# Mutating a nanobody against a PqqD family protein

The target was a PqqD family protein from unclassified Raineyella, possibly a single domain of it.

Target sequence: MTTTQPRRVTRVEPVDRLELDDGVLLLYDRTVIRLTDLGRAVVEMCEQPLTEAEIAERLAAEFGEPPEGGLLEATHRLVEDLLSGDVLRRAEGRR

Starting nanobody, numbered sequentially along the chain: QVQLQESGGGTVQPGGSLKLSCSAAPELAGLFVAMGWFRQAPGQEREFVAGIDLGIGTTYYADSVKGRFTISRDNAMNAVYLQMNSVKAEDTAVYYCAATALQRDPGDPEDYRYWGQGTQVTVSS

Computed backbone of the complex, before any changes:
């Protein structure tokens, strides 16, 4: 039984950013995107490709475990949101 | 599963008031940068009503509701509210709560990936 390699994501580099107390503004060519502090942290750590499990571990290290549980599910939702907003992209597979 | 839960819809007379509520499940605490309200009347496209930044609290309103509706938040309850005052017949619609982890344009429904089921508001004599 072959195992599927975990999908990795990496950030889409912004033209500039402005750090806020409660998040970040990312500047892209034609748009400004506002993110929470959780979103900021994901963008910062994804300078290199990471899996969702790696992202979740680093978020827990910086912010603590969510009191209601569901760290992986919350991480997955945040990553999918950032992918849909073109703040993250999936690491390319082979041709 | 239920991620955003709306309440408070109903029938109200013209000139009256109604308060809508929307809460996010506790496991979503801290995920969203913004929440908002959209509405859709029969035969119309869904339109922006109001939005709020969950961090600093900046509010946004469609021109058609400015001065009559107020959006607010309660971060302790993971909730946002829409106070509707001086309601008019044209406010009759299904009202939808929406949320997003990133925001470019508060008025664009494409910015929001989380939606409630909708609650009916009917303004009738």
């Amino acid at each position: 039984m072959t195992t599927t390699q975990p999908r990795r994501v990496t950030r889409v580099e912004p033209v500039d950013r402005l750090e806020l107390d409660d998040g970040v503004l990312l500047l892209y060519d034609r748009t400004v995107i506002r993110l929470t502090d959780l979103g900021r942290a994901v963008v910062e750590m994804c300078e290199q490709p990471l899996t969702e499990a790696e992202i979740a571990e680093r978020l827990a290290a910086e912010f603590g475990e969510p009191p209601e549980g569901g760290l992986l599910e919350a991480t997955h939702r945040l990553v999918e949101d950032l992918l849909s907003g073109d703040v993250l992209r999936r690491a390319e597979g082979r041709r | 599963q239920v991620q955003l839960q709306e309440s408070g819809g109903g029938t109200v007379q013209p000139g009256g008031s109604l308060k809508l509520s929307c809460s996010a499940a506790p496991e979503l605490a801290g995920l969203f940068v913004a929440m908002g309200w959209f509405r859709q009347a029969p035969g119309q496209e869904r339109e922006f009503v109001a939005g709020i930044d969950l961090g600093i609290g900046t509010t946004y309103y469609a021109d058609s509701v400015k001065g009559r509706f107020t959006i607010s938040r309660d971060n302790a309850m993971n909730a946002v509210y829409l106070q509707m005052n001086s309601v008019k017949a044209e406010d009759t619609a299904v009202y939808y709560c929406a949320a997003t982890a990133l925001q470019r344009d508060p008025g664009d429904p494409e910015d929001y990936r989380y939606w409630g089921q909708g609650t009916q508001v009917t303004v009738s004599s």

All structures and changes in binding described here were computed, and none was checked by experiment.

## Candidate 1: threonine in place of Gly55

Gly55, in the nanobody's CDR2, only grazed Asp22 in a target loop. With threonine there, predicted binding was unchanged. The new side chain rested against Asp22, apparently to little benefit, and the starting design remained the parent.

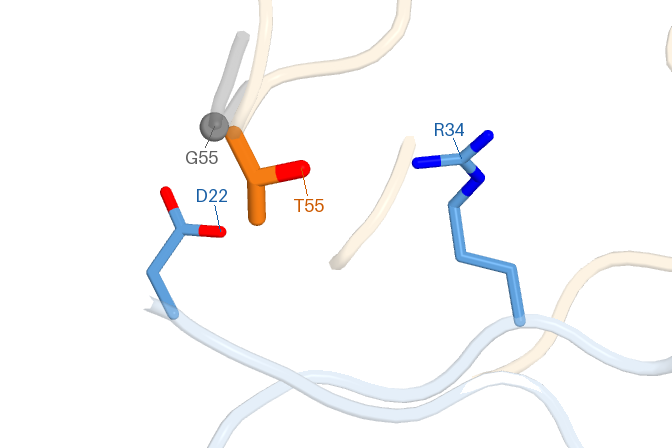
Threonine in place of Gly55 near Asp22 and Arg34, with the old residue in gray, the new one in orange and target residues in blue. Only one of the repeated predictions is pictured each time, with dashes for its possible hydrogen bonds; the discussion ignores those that don't recur across predictions.

## Candidate 2: leucine in place of Ile56

The next CDR2 residue, Ile56, also just brushed the target's Asp22. The leucine candidate ranked higher and became the parent. Leu56 packed against Arg34 on a target strand, while the nanobody's Asp53 stopped packing there but kept its salt bridge. Leucine branches farther from the backbone, which may have helped it reach the arginine's aliphatic stem.

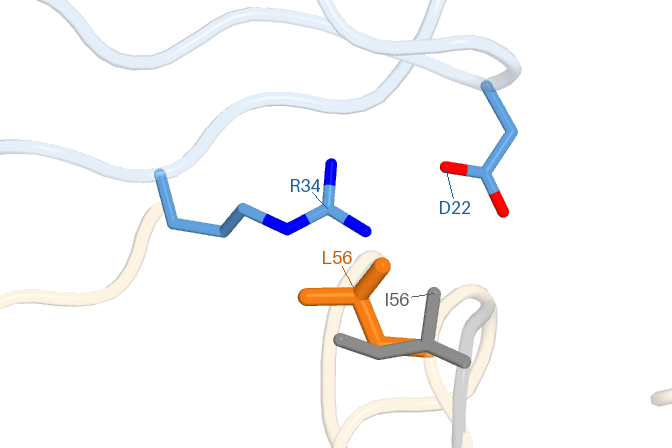
Leucine in place of Ile56, with the target's Asp22 and Arg34.

## Candidate 3: isoleucine in place of Leu31

In CDR1, Leu31 lay against Leu78 of a target helix. Isoleucine left computed binding about the same and was not kept. It made only light contact with the target's Thr36, Leu38, Ala74 and Arg77, suggesting that this loop accepted either hydrophobic shape.

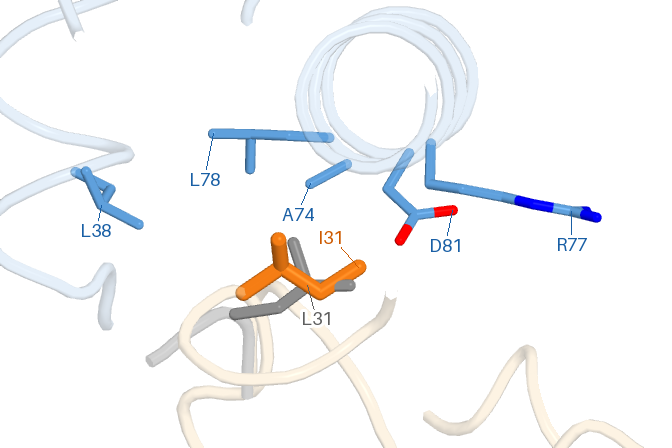
Isoleucine in place of Leu31, with target residues including Leu38, Arg77 and Leu78.

## Candidate 4: glutamine in place of Val33

Val33 of CDR1 nestled against the target's Arg34, Leu35 and Thr36. Glutamine made the modelled interaction far weaker, and the candidate was dropped. No reliable bound arrangement emerged. A longer, polar side chain probably could not fit where the compact valine had sat.

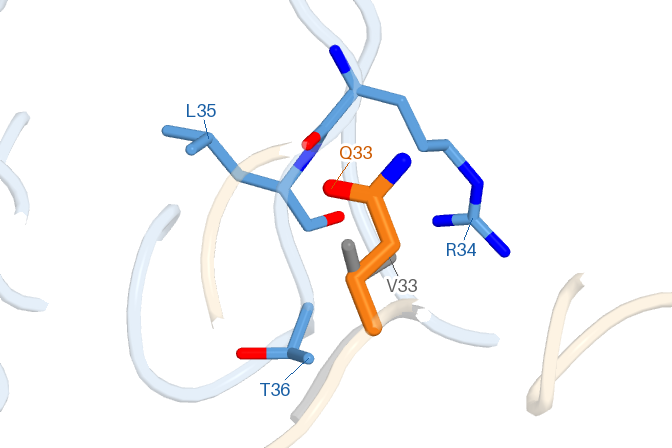
Glutamine in place of Val33, overlaid on the parent's pose beside the target's Arg34, Leu35 and Thr36.

## Candidate 5: isoleucine in place of Leu102

Leu102 of CDR3 packed among the target's Ile33, Leu35, Leu82 and Gly85. The isoleucine candidate ranked far lower and was discarded. It kept the hydrophobic partners but lost Gly85, and the nanobody's Leu56 came away from Arg34. Since the two side chains are isomers, this site seemed sensitive to shape.

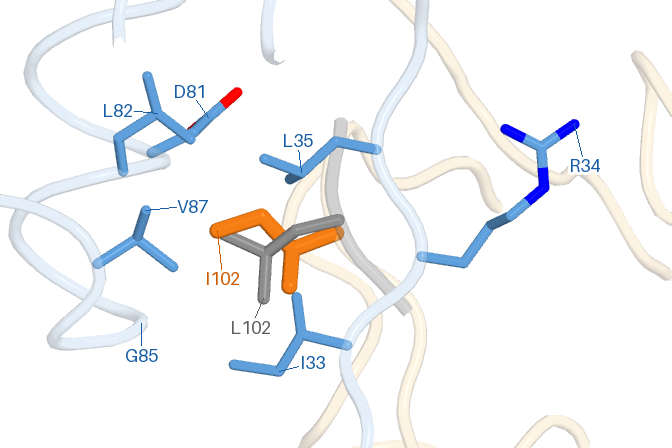
Isoleucine in place of Leu102, with target residues including Ile33, Leu35, Leu82 and Gly85.

## Candidate 6: phenylalanine in place of Gln103

Gln103 of CDR3 formed a backbone-to-backbone hydrogen bond with the target's Arg34. With phenylalanine, the ranking hardly moved, so the parent stayed. The bond survived, plausibly because it needed no particular side chain. Elsewhere, gains and losses may have offset each other: the nanobody's Asp53 and Leu102 gained packing, while its Arg104 lost packing on Gly85 and its Arg113 lost a hydrogen bond to Ser84.

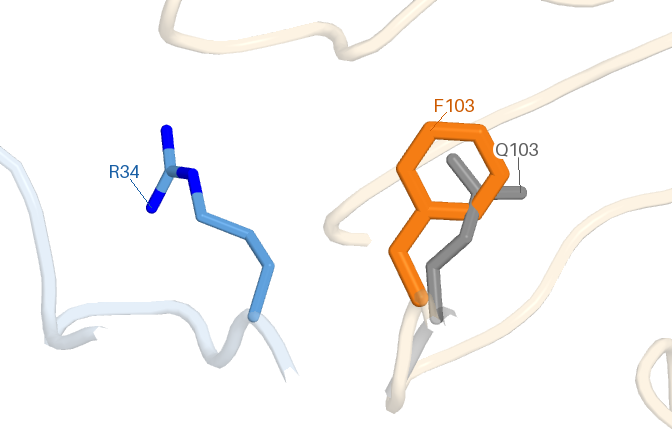
Phenylalanine in place of Gln103, with the target's Arg34.

## Candidate 7: aspartate in place of Leu31

This mutation put a negative charge where the nanobody's Leu31 met the target's Leu78. Computed binding went down sharply, and leucine was retained. Asp31 merely skimmed Thr36, Leu38 and Arg77. The nanobody's Glu27 gained a backbone hydrogen bond to Arg77, while its Arg113 lost the bond to Ser84. Placing a carboxylate beside a hydrophobic patch was the likely cost.

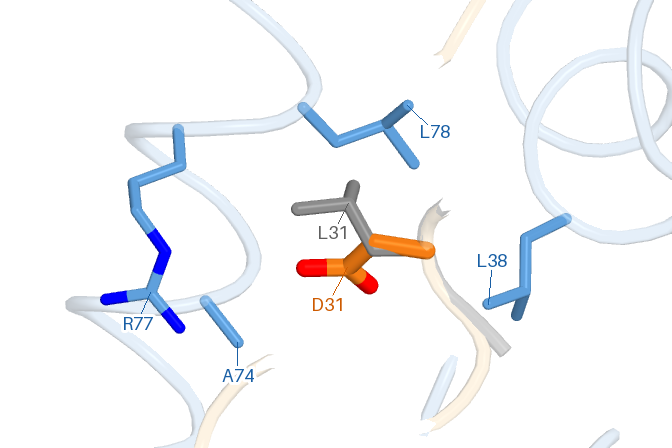
Aspartate in place of Leu31, with the target's Leu38, Ala74, Arg77 and Leu78.

## Candidate 8: tyrosine in place of Asp53

Asp53 of CDR2 formed a salt bridge with the target's Arg34. The tyrosine candidate ranked worse and was set aside. Tyr53 packed on Arg34, while the nanobody's Leu56 left that arginine and gained a backbone hydrogen bond to Asp22. These contacts apparently did not make up for the lost charge pair and leucine packing.

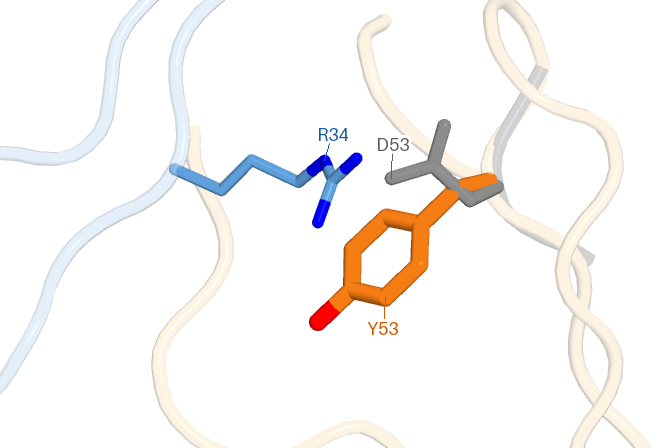
Tyrosine in place of Asp53, with the target's Arg34.

## Candidate 9: proline in place of Gly30

Gly30 of CDR1 lightly touched the target's Thr36 and Leu38. Proline improved predicted binding and was carried forward alongside Leu56. Pro30 only grazed Leu38, and the neighboring Leu31 lost its packing on the target's Leu78, so the contacts did not explain the gain. Proline may have stiffened the loop in a useful shape.

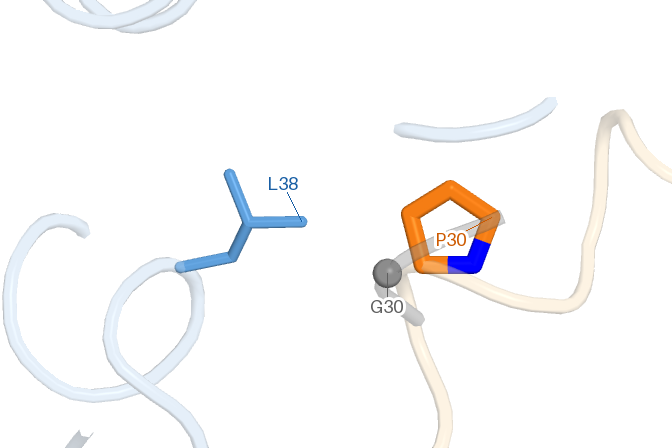
Proline in place of Gly30, with the target's Leu38.

## Candidate 10: aspartate in place of Leu102

In the new parent, Leu102 sat against the target's Ile33, Leu35 and Gly85. With aspartate, predicted binding was greatly reduced, and the mutation was rejected. The complex could not be modelled with confidence. Burying a carboxylate among nonpolar groups, near the target's acidic Asp81, was probably unfavorable.

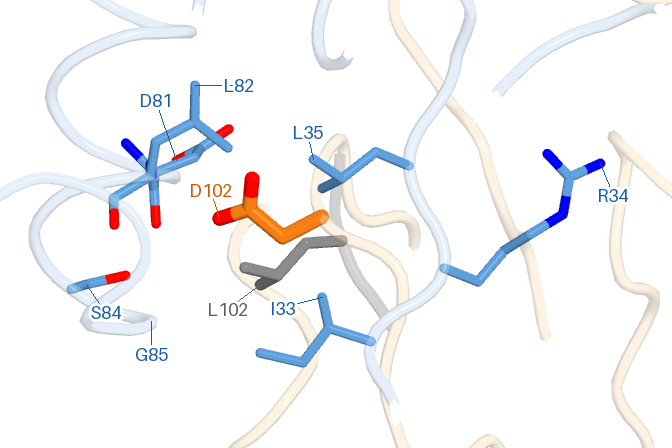
Aspartate in place of Leu102, overlaid on the parent's pose with target residues including Ile33, Leu35, Asp81 and Gly85.

## Candidate 11: asparagine in place of Gly55

The nanobody's Gly55 now made glancing contact with the target's Asp22 and Arg34. The modelled interaction got weaker with asparagine, so glycine stayed. Asn55 packed on Asp22, as threonine had done without penalty in an earlier parent. That contact alone therefore did not account for the decline.

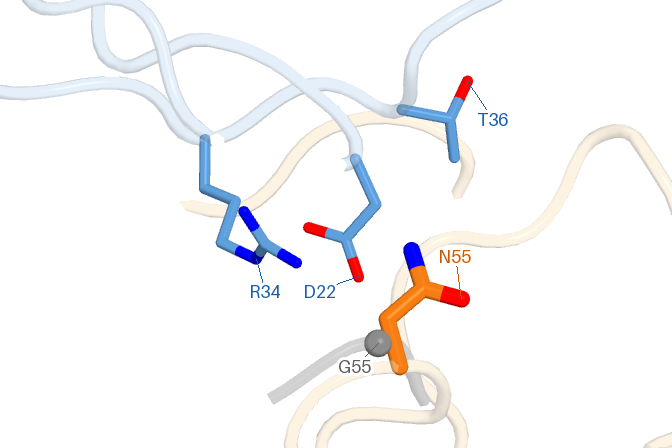
Asparagine in place of Gly55, with the target's Asp22, Arg34 and Thr36.

## Candidate 12: isoleucine in place of Leu56

This mutation restored the starting residue where the nanobody's Leu56 leaned on the target's Arg34. It ranked lower, and leucine was kept. Ile56 again only brushed Asp22, and the nanobody's Asp53 resumed packing on Arg34. The reversal supported the idea that leucine's reach to the arginine mattered, with or without Pro30.

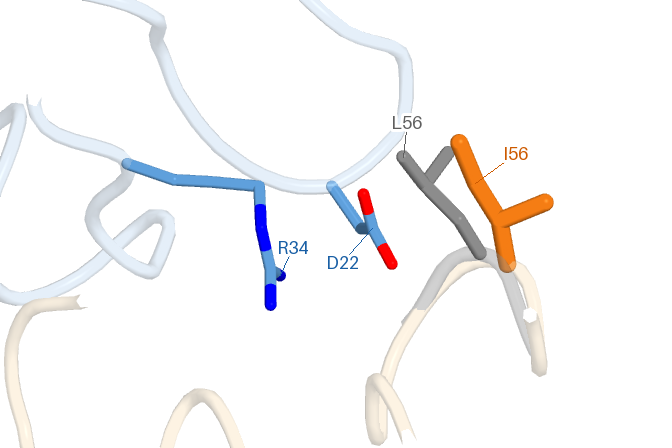
Isoleucine in place of Leu56, with the target's Asp22 and Arg34.

## Candidate 13: lysine in place of Leu102

Here a positive charge replaced the CDR3 leucine that contacted the target's Ile33, Leu35 and Gly85. Computed binding fell steeply, leaving the parent in place. No dependable pose was found. Taken with aspartate and isoleucine, lysine suggested that the site required both a nonpolar side chain and leucine's shape.

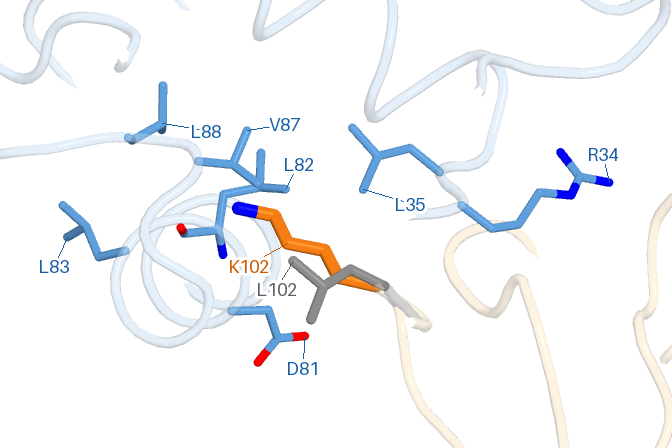
Lysine in place of Leu102, overlaid on the parent's pose with target residues including Leu35, Asp81, Leu82 and Val87.

## Candidate 14: phenylalanine in place of Tyr114

Tyr114 of CDR3 packed against Asp81 on the target helix and hydrogen-bonded to it. The phenylalanine candidate ranked much worse and was not adopted. Its placement on the target was uncertain. Because only a hydroxyl had been removed, that group's bond to Asp81 was probably an important anchor.

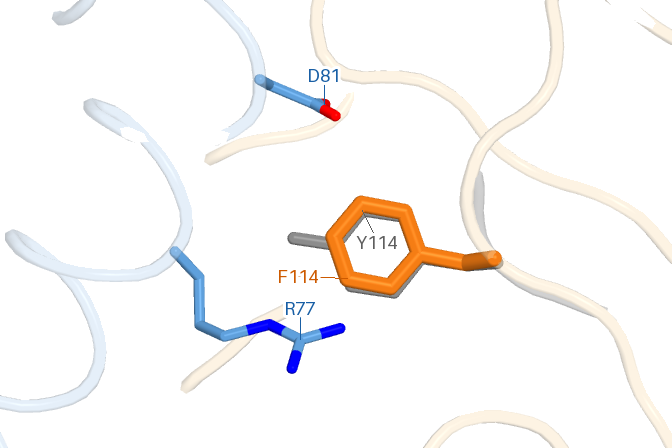
Phenylalanine in place of Tyr114, with the target's Arg77 and Asp81.

## Candidate 15: arginine in place of Leu56

Arginine replaced the CDR2 leucine that rested on the target's Arg34. Predicted binding was reduced, and the parent stood. Arg56 made only faint contact with the target's Leu20 and Asp22, although the nanobody's Leu31 regained its packing on Leu78. As with isoleucine, losing the Arg34 contact was the likely reason, perhaps worsened by repulsion between the arginines.

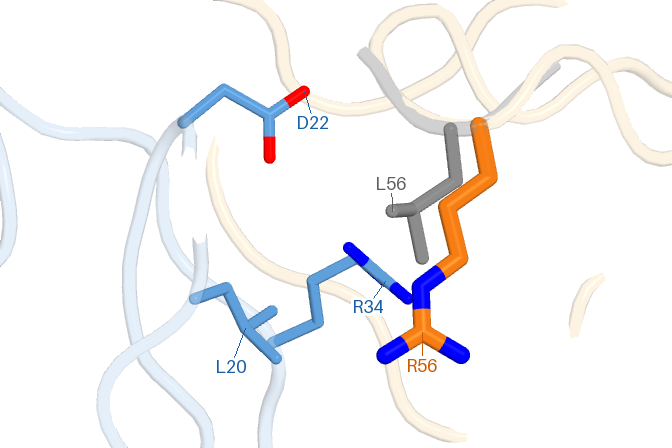
Arginine in place of Leu56, with the target's Leu20, Asp22 and Arg34.

## Candidate 16: isoleucine in place of Leu31

With Pro30 beside it, the nanobody's Leu31 only skimmed the target's Thr36, Leu38, Ala74, Arg77 and Leu78. Computed binding went up with isoleucine, and this candidate became the parent. Ile31 packed against both Arg77 and Leu78. The same mutation had been neutral next to Gly30, so proline had probably positioned the loop to suit the β-branched side chain.

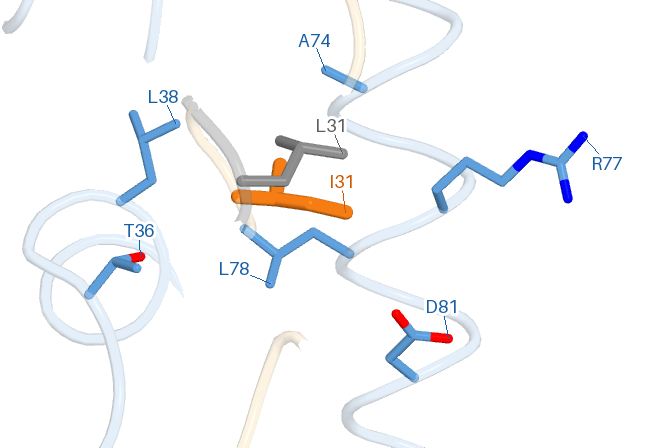
Isoleucine in place of Leu31, with target residues including Thr36, Leu38, Arg77 and Leu78.

## Candidate 17: arginine in place of Glu110

Glu110 of CDR3 had no lasting contact with the target. Reversing its charge with arginine left the modelled interaction essentially unchanged, and glutamate stayed. Arg110 found no steady partner either, so the position was probably too far from the target to matter.

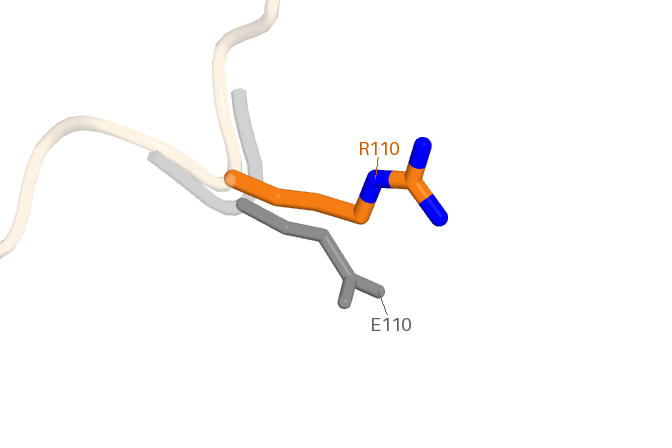
Arginine in place of Glu110, with no target residue near enough to be drawn.

## The resulting nanobody

The best design was candidate 16, with proline in place of Gly30, isoleucine in place of Leu31 and leucine in place of Ile56. It ranked far higher than the starting nanobody, and its interface was predicted with confidence.

Final sequence: QVQLQESGGGTVQPGGSLKLSCSAAPELAPIFVAMGWFRQAPGQEREFVAGIDLGLGTTYYADSVKGRFTISRDNAMNAVYLQMNSVKAEDTAVYYCAATALQRDPGDPEDYRYWGQGTQVTVSS

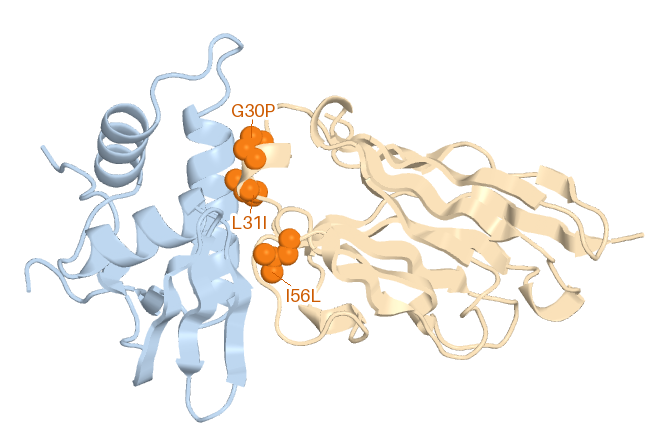
The whole final complex, with the target in pale blue, the nanobody in pale orange and the mutated side chains as orange spheres.

## What the predictions favored against this target

The modelled interface centered on the target strand around Arg34 and the helix around Asp81. Along the strand, the predictions favored a compact nonpolar residue at nanobody position 33, an acidic Asp53 to pair with Arg34, and Leu56 to pack against it. Position 103 bonded through its backbone and tolerated a different side chain. Between strand and helix, position 102 needed leucine over every alternative tried.

On the helix, they favored Tyr114, with its hydroxyl available to Asp81, and a hydrophobic residue at position 31, best as isoleucine following Pro30. The nanobody's Leu28 on Arg77, Ala101 on Asp81, Arg104 on Ile33 and Gly85, and Arg113 on Asp81 and Ser84 completed the interface, but were never varied.

The mutations to avoid were aspartate at 31, glutamine at 33, tyrosine at 53, isoleucine or arginine at 56, a charge or β-branch at 102, and removal of the hydroxyl at 114. Neither larger residue at 55 nor charge reversal at 110 brought a predicted gain.